Interviewer: Our starting design is a nanobody against a glutaredoxin from Alphaproteobacteria.

The target sequence is: MKKILIYSSEICPYCIAAKKLFKQYNLKFEEKNIDNNLDLKNEMIKLASGRQTVPQIFFDDLHIGGYDDLCRFSEDVNLKDFIYEK

The nanobody sequence is: QVQLVESGGGLVQAGGSLRLSCAASGFTFSTSDMGWYRQAPGKQRELVAAITSRGITVYGDSVKGRFTISRGNAKNTVYLQMNSLSVEDTAVYYCARYRTEGGSIYVDPDNVYWGQGTQVTVSS

Predicted structure:
Amino acid sequence: MKKILIYSSEICPYCIAAKKLFKQYNLKFEEKNIDNNLDLKNEMIKLASGRQTVPQIFFDDLHIGGYDDLCRFSEDVNLKDFIYEK
Amino acid sequence: QVQLVESGGGLVQAGGSLRLSCAASGFTFSTSDMGWYRQAPGKQRELVAAITSRGITVYGDSVKGRFTISRGNAKNTVYLQMNSLSVEDTAVYYCARYRTEGGSIYVDPDNVYWGQGTQVTVSS
Repeated sequence: MKKILIYSSEICPYCIAAKKLFKQYNLKFEEKNIDNNLDLKNEMIKLASGRQTVPQIFFDDLHIGGYDDLCRFSEDVNLKDFIYEK
Repeated sequence: QVQLVESGGGLVQAGGSLRLSCAASGFTFSTSDMGWYRQAPGKQRELVAAITSRGITVYGDSVKGRFTISRGNAKNTVYLQMNSLSVEDTAVYYCARYRTEGGSIYVDPDNVYWGQGTQVTVSS
């Protein structure tokens, strides 16, 4: 089972949308809120190849991107099957 | 040129209601993400509410359940309905347009387009 990680902010509507999508599929996720946390923001930027926006979504080491990227990924791939595959 | 003009501020008694408007021009409003922030004297500017072009909303914890953000795309206007006001809601309220990238937003204050602000004063 792959681990889902989302970097987020409380002001970000797309972060809420991504988390709602994971909850709809009963997928557990880890959230790293970057608000007032420069270390987490810098960690996100490093892992997301320089991106300074939220959300940034990862399935294990796979960088998915933001909410639009997540939606495109789930159009081509059954998200629940992908997370539970080996 | 992006312009955001806030209106509807003023003096209101505690427990009262107020509706703010933000008229927008210089960009495609219907596809833009918008928000309201506020700043009280001696405090940092804080999120009040945000609304995406698709109508998804987010609220700051201190205003959740009392304030409602909405948008009128035909009028290029974003609104903030403020109910059950208290003296802690006294601040300058700023309209904001977010810089966005592929279903992600820049959250740093320097990447947000700001209006001039409208004063809201709540008397006890």

Numbering each chain sequentially, without an antibody scheme, how does the binder sit?

Designer: Its CDR3 lies along target Q52 to P55, with backbone hydrogen bonds from binder I105 to target V54 and from binder G103 to target Y67 and D68. CDR1 and CDR2 cover target P13 and Y14, while the framework meets target I11. All structures and binding effects here are computed, and would need confirming by experiment.

Interviewer: Should E101D/S104G/D108S bind worse than the starting design?

Designer: Yes, it is predicted to bind worse. Binder 104 loses its packing against target T53 and its hydrogen bond to the target P55 backbone, and binder 108 loses its salt bridge to target K41. Binder 101 remains marginal. The pose shifts, and no single substitution can be blamed.

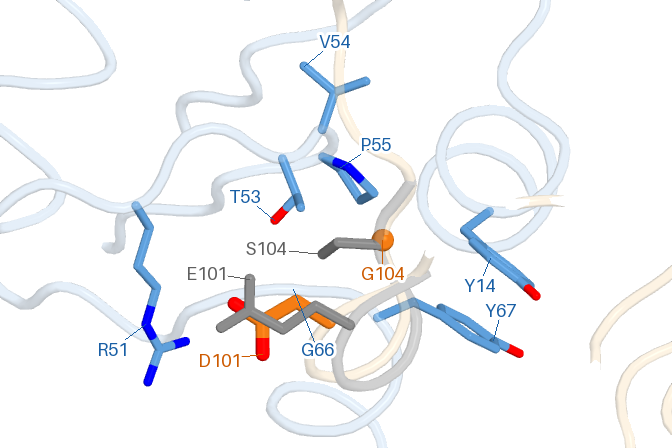
S104G and E101D near target T53, V54 and P55, with old side chains gray, new ones orange and target residues blue. Here and below, any dashes link polar atoms that lie close in one sampled model; the description keeps to bonds found in a majority of the models.

Interviewer: What is the expected effect of V58T/G103S?

Designer: It is expected to diminish binding. The new serine reaches target Y14, Y67 and D68, but the backbone hydrogen bond to D68 goes. The more polar threonine keeps target I16 and loses P13, and binder R54 gives up its salt bridge to target D68.

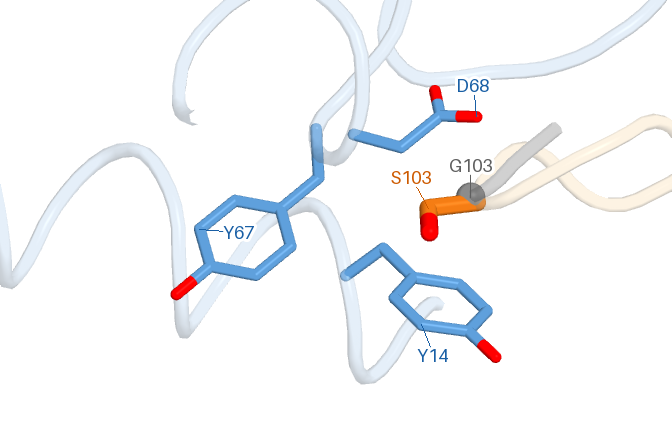
G103S beside target Y14, Y67 and D68.

Interviewer: Does Y59W/G103R strengthen, weaken or preserve binding?

Designer: It strengthens it, by this estimate, and becomes the best design so far. In a shifted pose, binder R103 lies against target Y14 and Y67 and takes over from binder R54 in pairing with target D68. Arginine's long stem and positive tip plausibly suit these rings beside an acid. Binder W59 gains a backbone hydrogen bond to target K20, so the credit cannot be assigned.

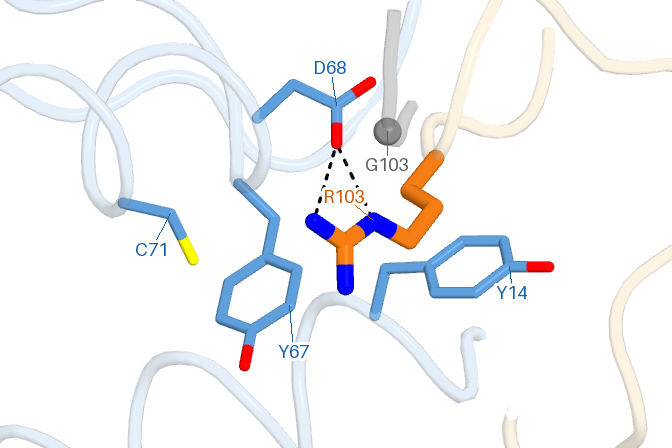
G103R among target Y14, Y67, D68 and C71.

Interviewer: Does adding S104Y/I105Y give the target a stronger partner?

Designer: No, a weaker one in the prediction. Binder 105 leaves target C12 and loses its backbone bond to target V54, while binder 104 leaves target T53. The pose shifts and binder R103 comes off both target tyrosines, suggesting that two added rings fit poorly here.

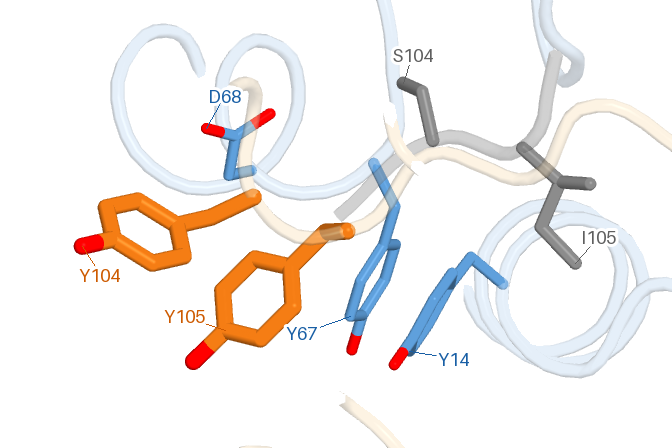
I105Y and S104Y near target Y14, Y67 and D68, with the old binder laid onto the new pose.

Interviewer: Estimate whether W59Y/R103S improves, impairs or maintains binding.

Designer: It likely impairs it greatly. Tyrosine keeps the backbone bond to target K20, so that bond needs no tryptophan. Serine still touches target Y14, Y67 and D68 but cannot form the salt bridge, a plausible source of the loss.

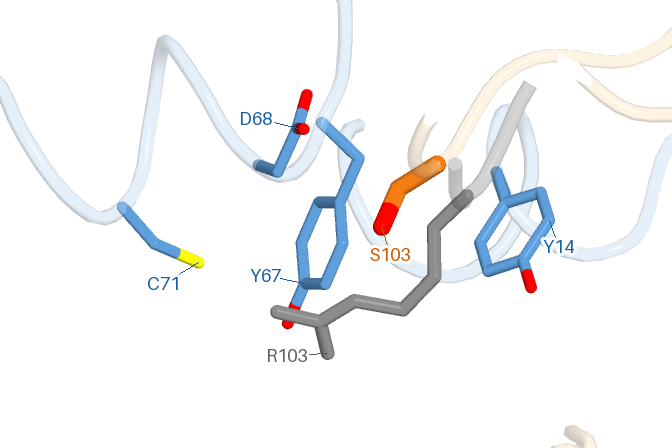
R103S beside target Y14, Y67 and D68.

Interviewer: Would D33W/I105T be a step backward?

Designer: Yes, predicted binding worsens sharply. Beforehand, binder D33 hydrogen-bonds to target Y14, and binder I105 rests against target C12 and Y14. The variant cannot be placed reliably, so its contacts offer no explanation.

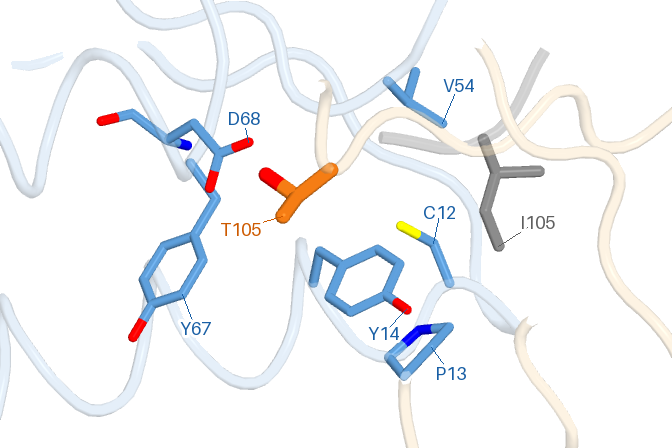
I105T near target C12, Y14 and V54, with the variant laid onto the earlier design's pose.

Interviewer: Should S104I bind worse than the best design so far?

Designer: Yes, it is predicted to be far worse. The serine sits against target T53, whereas isoleucine only grazes target R51, D68 and D69. The pose shifts and binder R103 loses both target tyrosines. I infer that there is little room for bulk at binder 104.

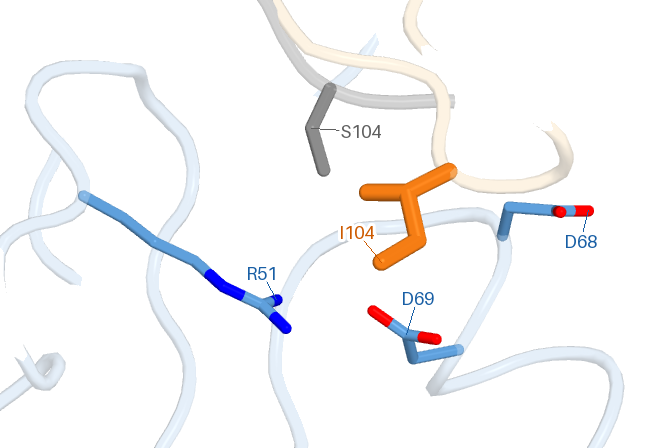
S104I near target R51, D68 and D69, with the old binder laid onto the new pose.

Interviewer: What should we expect from V58I/I105V/D110G?

Designer: It is expected to enhance binding, and all three substitutions carry forward. Binder 58 keeps target P13, Y14 and A17, and binder 105 keeps target C12, Y14 and the V54 backbone bond. Binder 110 has no lasting contact either way, while binder W114 gains target I11. A subtly better fit is possible, but the contacts single out no substitution.

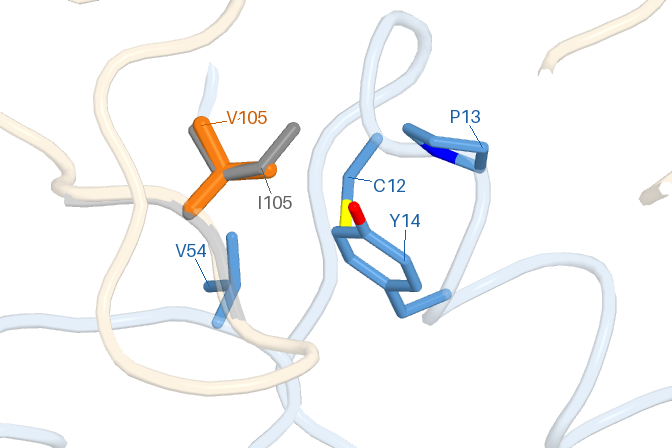
I105V beside target C12, P13, Y14 and V54.

Interviewer: Is binding strengthened, weakened or preserved by Y98L?

Designer: Strengthened, by this estimate, so leucine joins the best design so far. Both side chains touch target P13, and binder T52 now meets target Y14. The smaller nonpolar residue may let its neighbours settle closer.

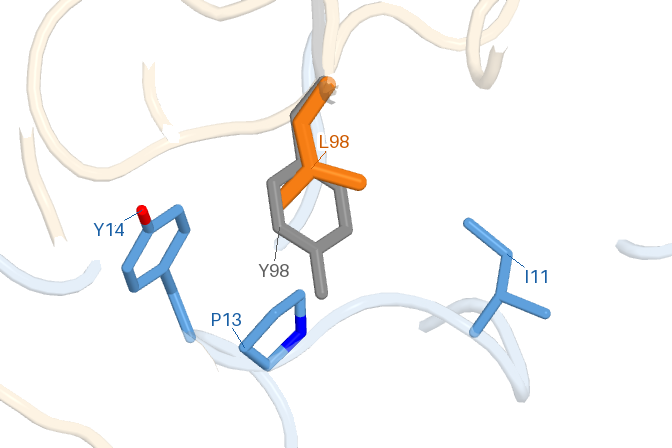
Y98L near target I11, P13 and Y14.

Interviewer: Would I58T/R103S make a stronger partner?

Designer: No, a much weaker one, as modelled. Threonine keeps target P13 but loses Y14 and A17, and serine forfeits the salt bridge to target D68. Both nonpolar coverage and charge pairing shrink, and either could matter.

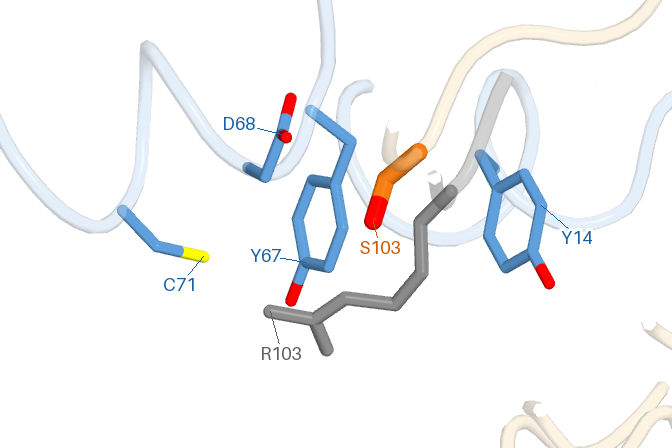
R103S among target Y14, Y67, D68 and C71.

Interviewer: Does T52S improve, impair or maintain binding?

Designer: It likely impairs it severely. Threonine rests against target Y14, which serine, one methyl group smaller, only brushes. Binder V107 also loses target K41 and Q52, though it finds target S9 and I11. That methyl may help seat the wider interface.

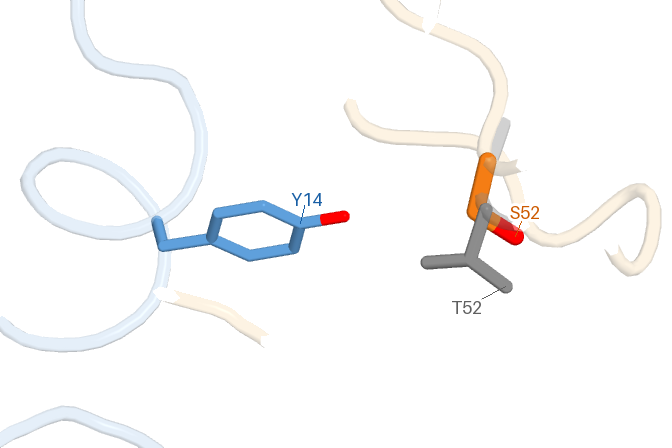
T52S beside target Y14.

Interviewer: Is R103W/V107N/N111M a step backward?

Designer: Yes, a large one in predicted binding. The pose shifts, and tryptophan leaves the arginine's site at target Y14, Y67 and D68. Binder V107 contacts target I34, K41 and Q52 to V54, but polar asparagine holds none of them. Binder 111 makes no steady contact before or after.

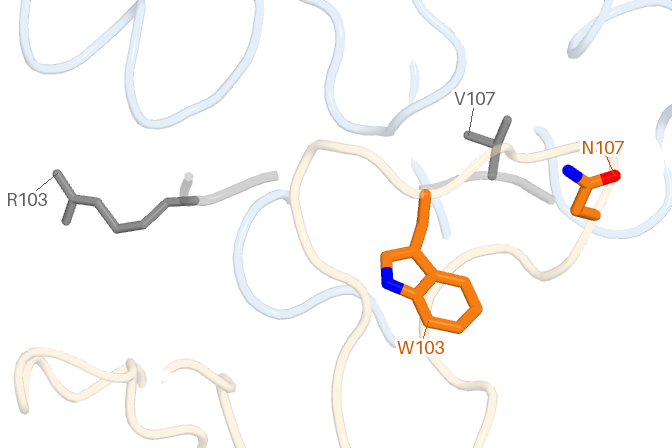
R103W and V107N, with the old binder laid onto the new pose.

Interviewer: Should S32A/R103S/V105M bind worse than the best design so far?

Designer: Yes, the prediction is worse. Binder 103 loses both its salt bridge and its backbone bond to target D68. Methionine keeps the backbone bond to target V54 but trades target Y14 for I11. Binder 32 stays out of steady contact, so the other two are likelier causes.

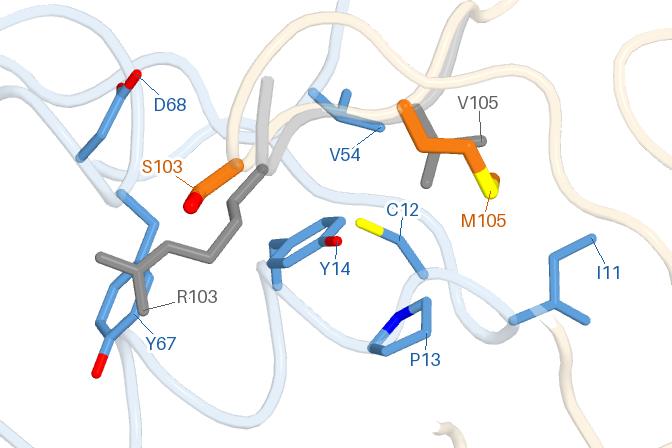
V105M and R103S near target I11, C12, Y14, V54 and D68.

Interviewer: What is the expected effect of R103V alone?

Designer: It is expected to diminish binding greatly. Valine still touches target Y14, Y67 and D68, but the salt bridge and backbone bond to D68 disappear. This isolates the arginine and suggests that nonpolar contact cannot replace its polar interactions.

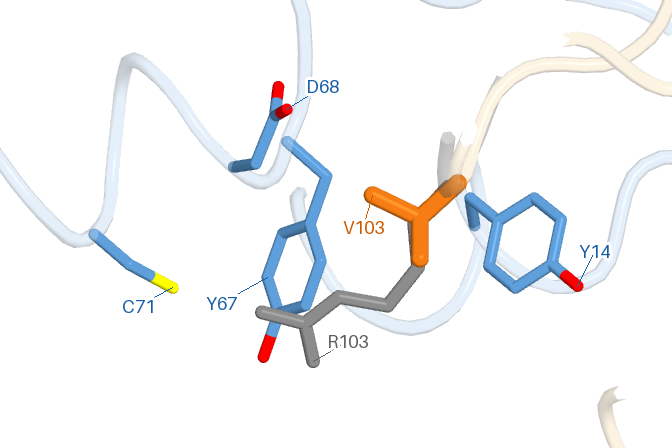
R103V beside target Y14, Y67 and D68.

Interviewer: Does G102R strengthen, weaken or preserve binding?

Designer: It weakens it, by this estimate. The glycine only skims target D68. Arginine here comes close to target R72, probably causing repulsion, and binder R103 loses its backbone bond to target D68. A positive charge seems to need precise placement.

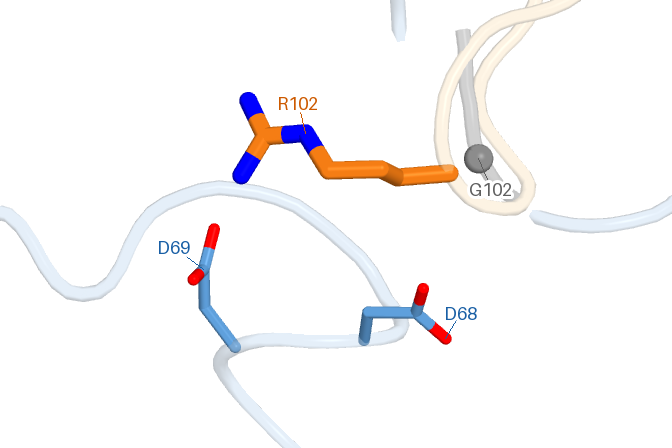
G102R near target D68 and D69.

Interviewer: Does T52F/Y106H/V107G offer the target a stronger partner?

Designer: No, a far weaker one is predicted, in a different pose. Phenylalanine spreads across target P13, Y14, A17 and Y67, but binder 106 and 107 lose all steady contact, including target T53 and the backbone bond to target Q52. Broader contact in CDR2 apparently cannot compensate.

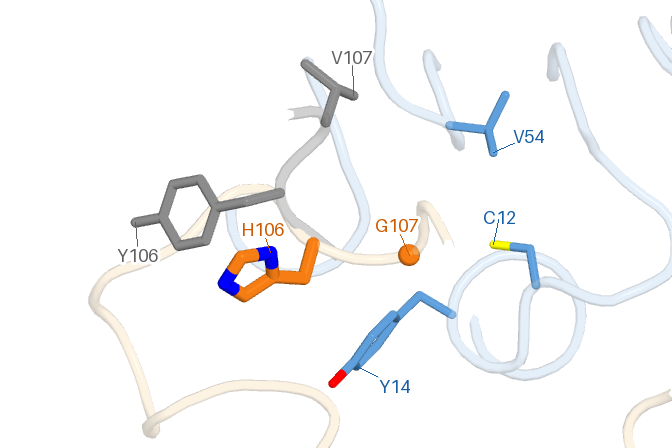
V107G and Y106H with target C12, Y14 and V54, the old binder laid onto the new pose.

Interviewer: Estimate whether R103W/Y106F/V112L improves, impairs or maintains binding.

Designer: It likely impairs it greatly. Tryptophan abandons target D68 for target I11, C12 and P13, and bonds to the target V54 backbone. Binder 106 moves from target T53 to I45 and Q52, and binder 112 loses target I11. CDR3 appears to slip out of register.

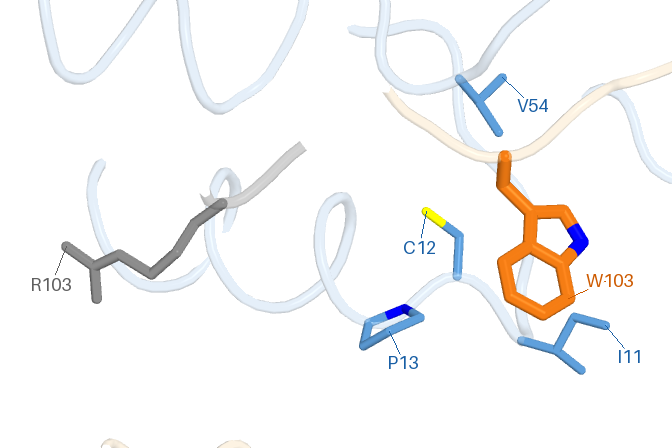
R103W near target I11, C12, P13 and V54, with the old binder laid onto the new pose.

Interviewer: Would D33S set the binder back?

Designer: Yes, computed binding is far worse. Aspartate hydrogen-bonds to target Y14, which the shorter serine hardly reaches. Binder T52 also loses that tyrosine, and binder I58 loses target A17, so the bond may organize the surrounding packing.

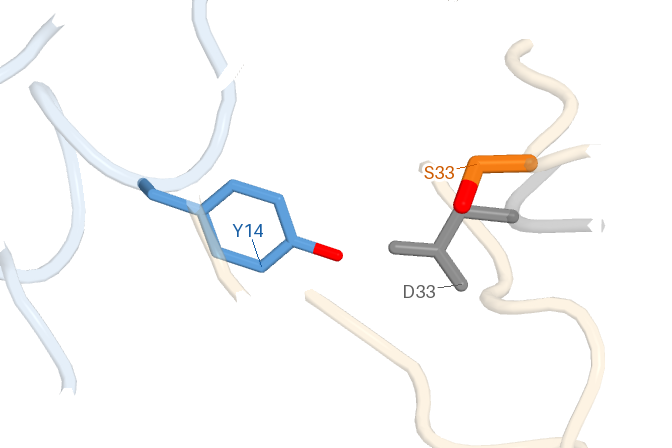
D33S beside target Y14.

Interviewer: Should I58L/V107H bind worse than the best design so far?

Designer: Yes, much worse by prediction. Leucine loses target A17. Histidine keeps target I34 and K41 but leaves target Q52 to V54, backbone bond included. Binder D108 gains a salt bridge to target K41, apparently too little to offset this.

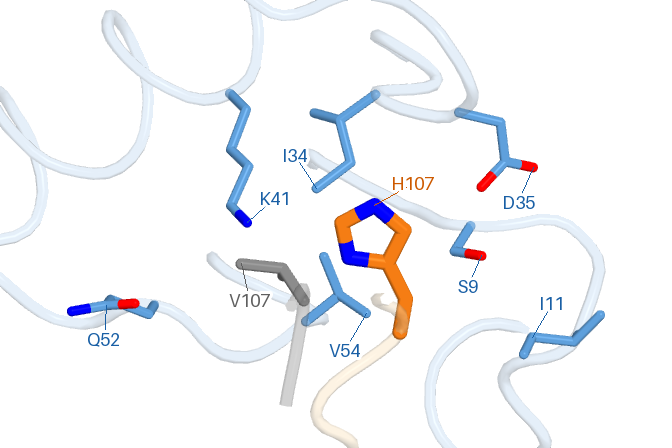
V107H near target S9, I34, K41 and Q52.

Interviewer: Which design comes out best overall?

Designer: The one carrying V58I/Y59W/Y98L/G103R/I105V/D110G. It is predicted to bind far better than the start, with a confidently modelled interface.

Its sequence is: QVQLVESGGGLVQAGGSLRLSCAASGFTFSTSDMGWYRQAPGKQRELVAAITSRGITIWGDSVKGRFTISRGNAKNTVYLQMNSLSVEDTAVYYCARLRTEGRSVYVDPGNVYWGQGTQVTVSS

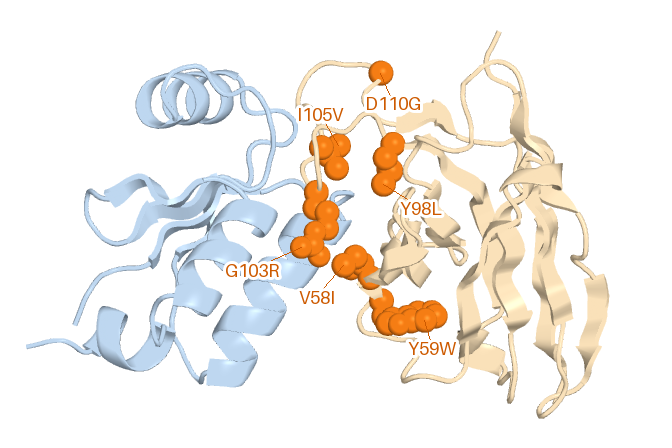
The whole final complex, with the target pale blue, the binder pale orange and side chains that differ from the start as orange spheres.

Interviewer: What does this target want from a binder?

Designer: The predictions favor arginine at binder 103, lying against target Y14 and Y67 and pairing with target D68. Around target P13 and Y14, they favor a hydrogen-bonding aspartate at binder 33, threonine at 52 and leucine at 98. Binder 104 does best as a small serine against target T53. Single substitutions support each of these choices.

With less certainty, since those substitutions come in groups, they favor branched nonpolar side chains elsewhere: isoleucine at binder 58, reaching target A17, and valines at binder 105 and 107, whose backbones pair with target V54 and Q52. They disfavor added bulk at binder 104, 105 and 107, an uncharged residue at binder 103, and a positive charge at binder 102, near target R72.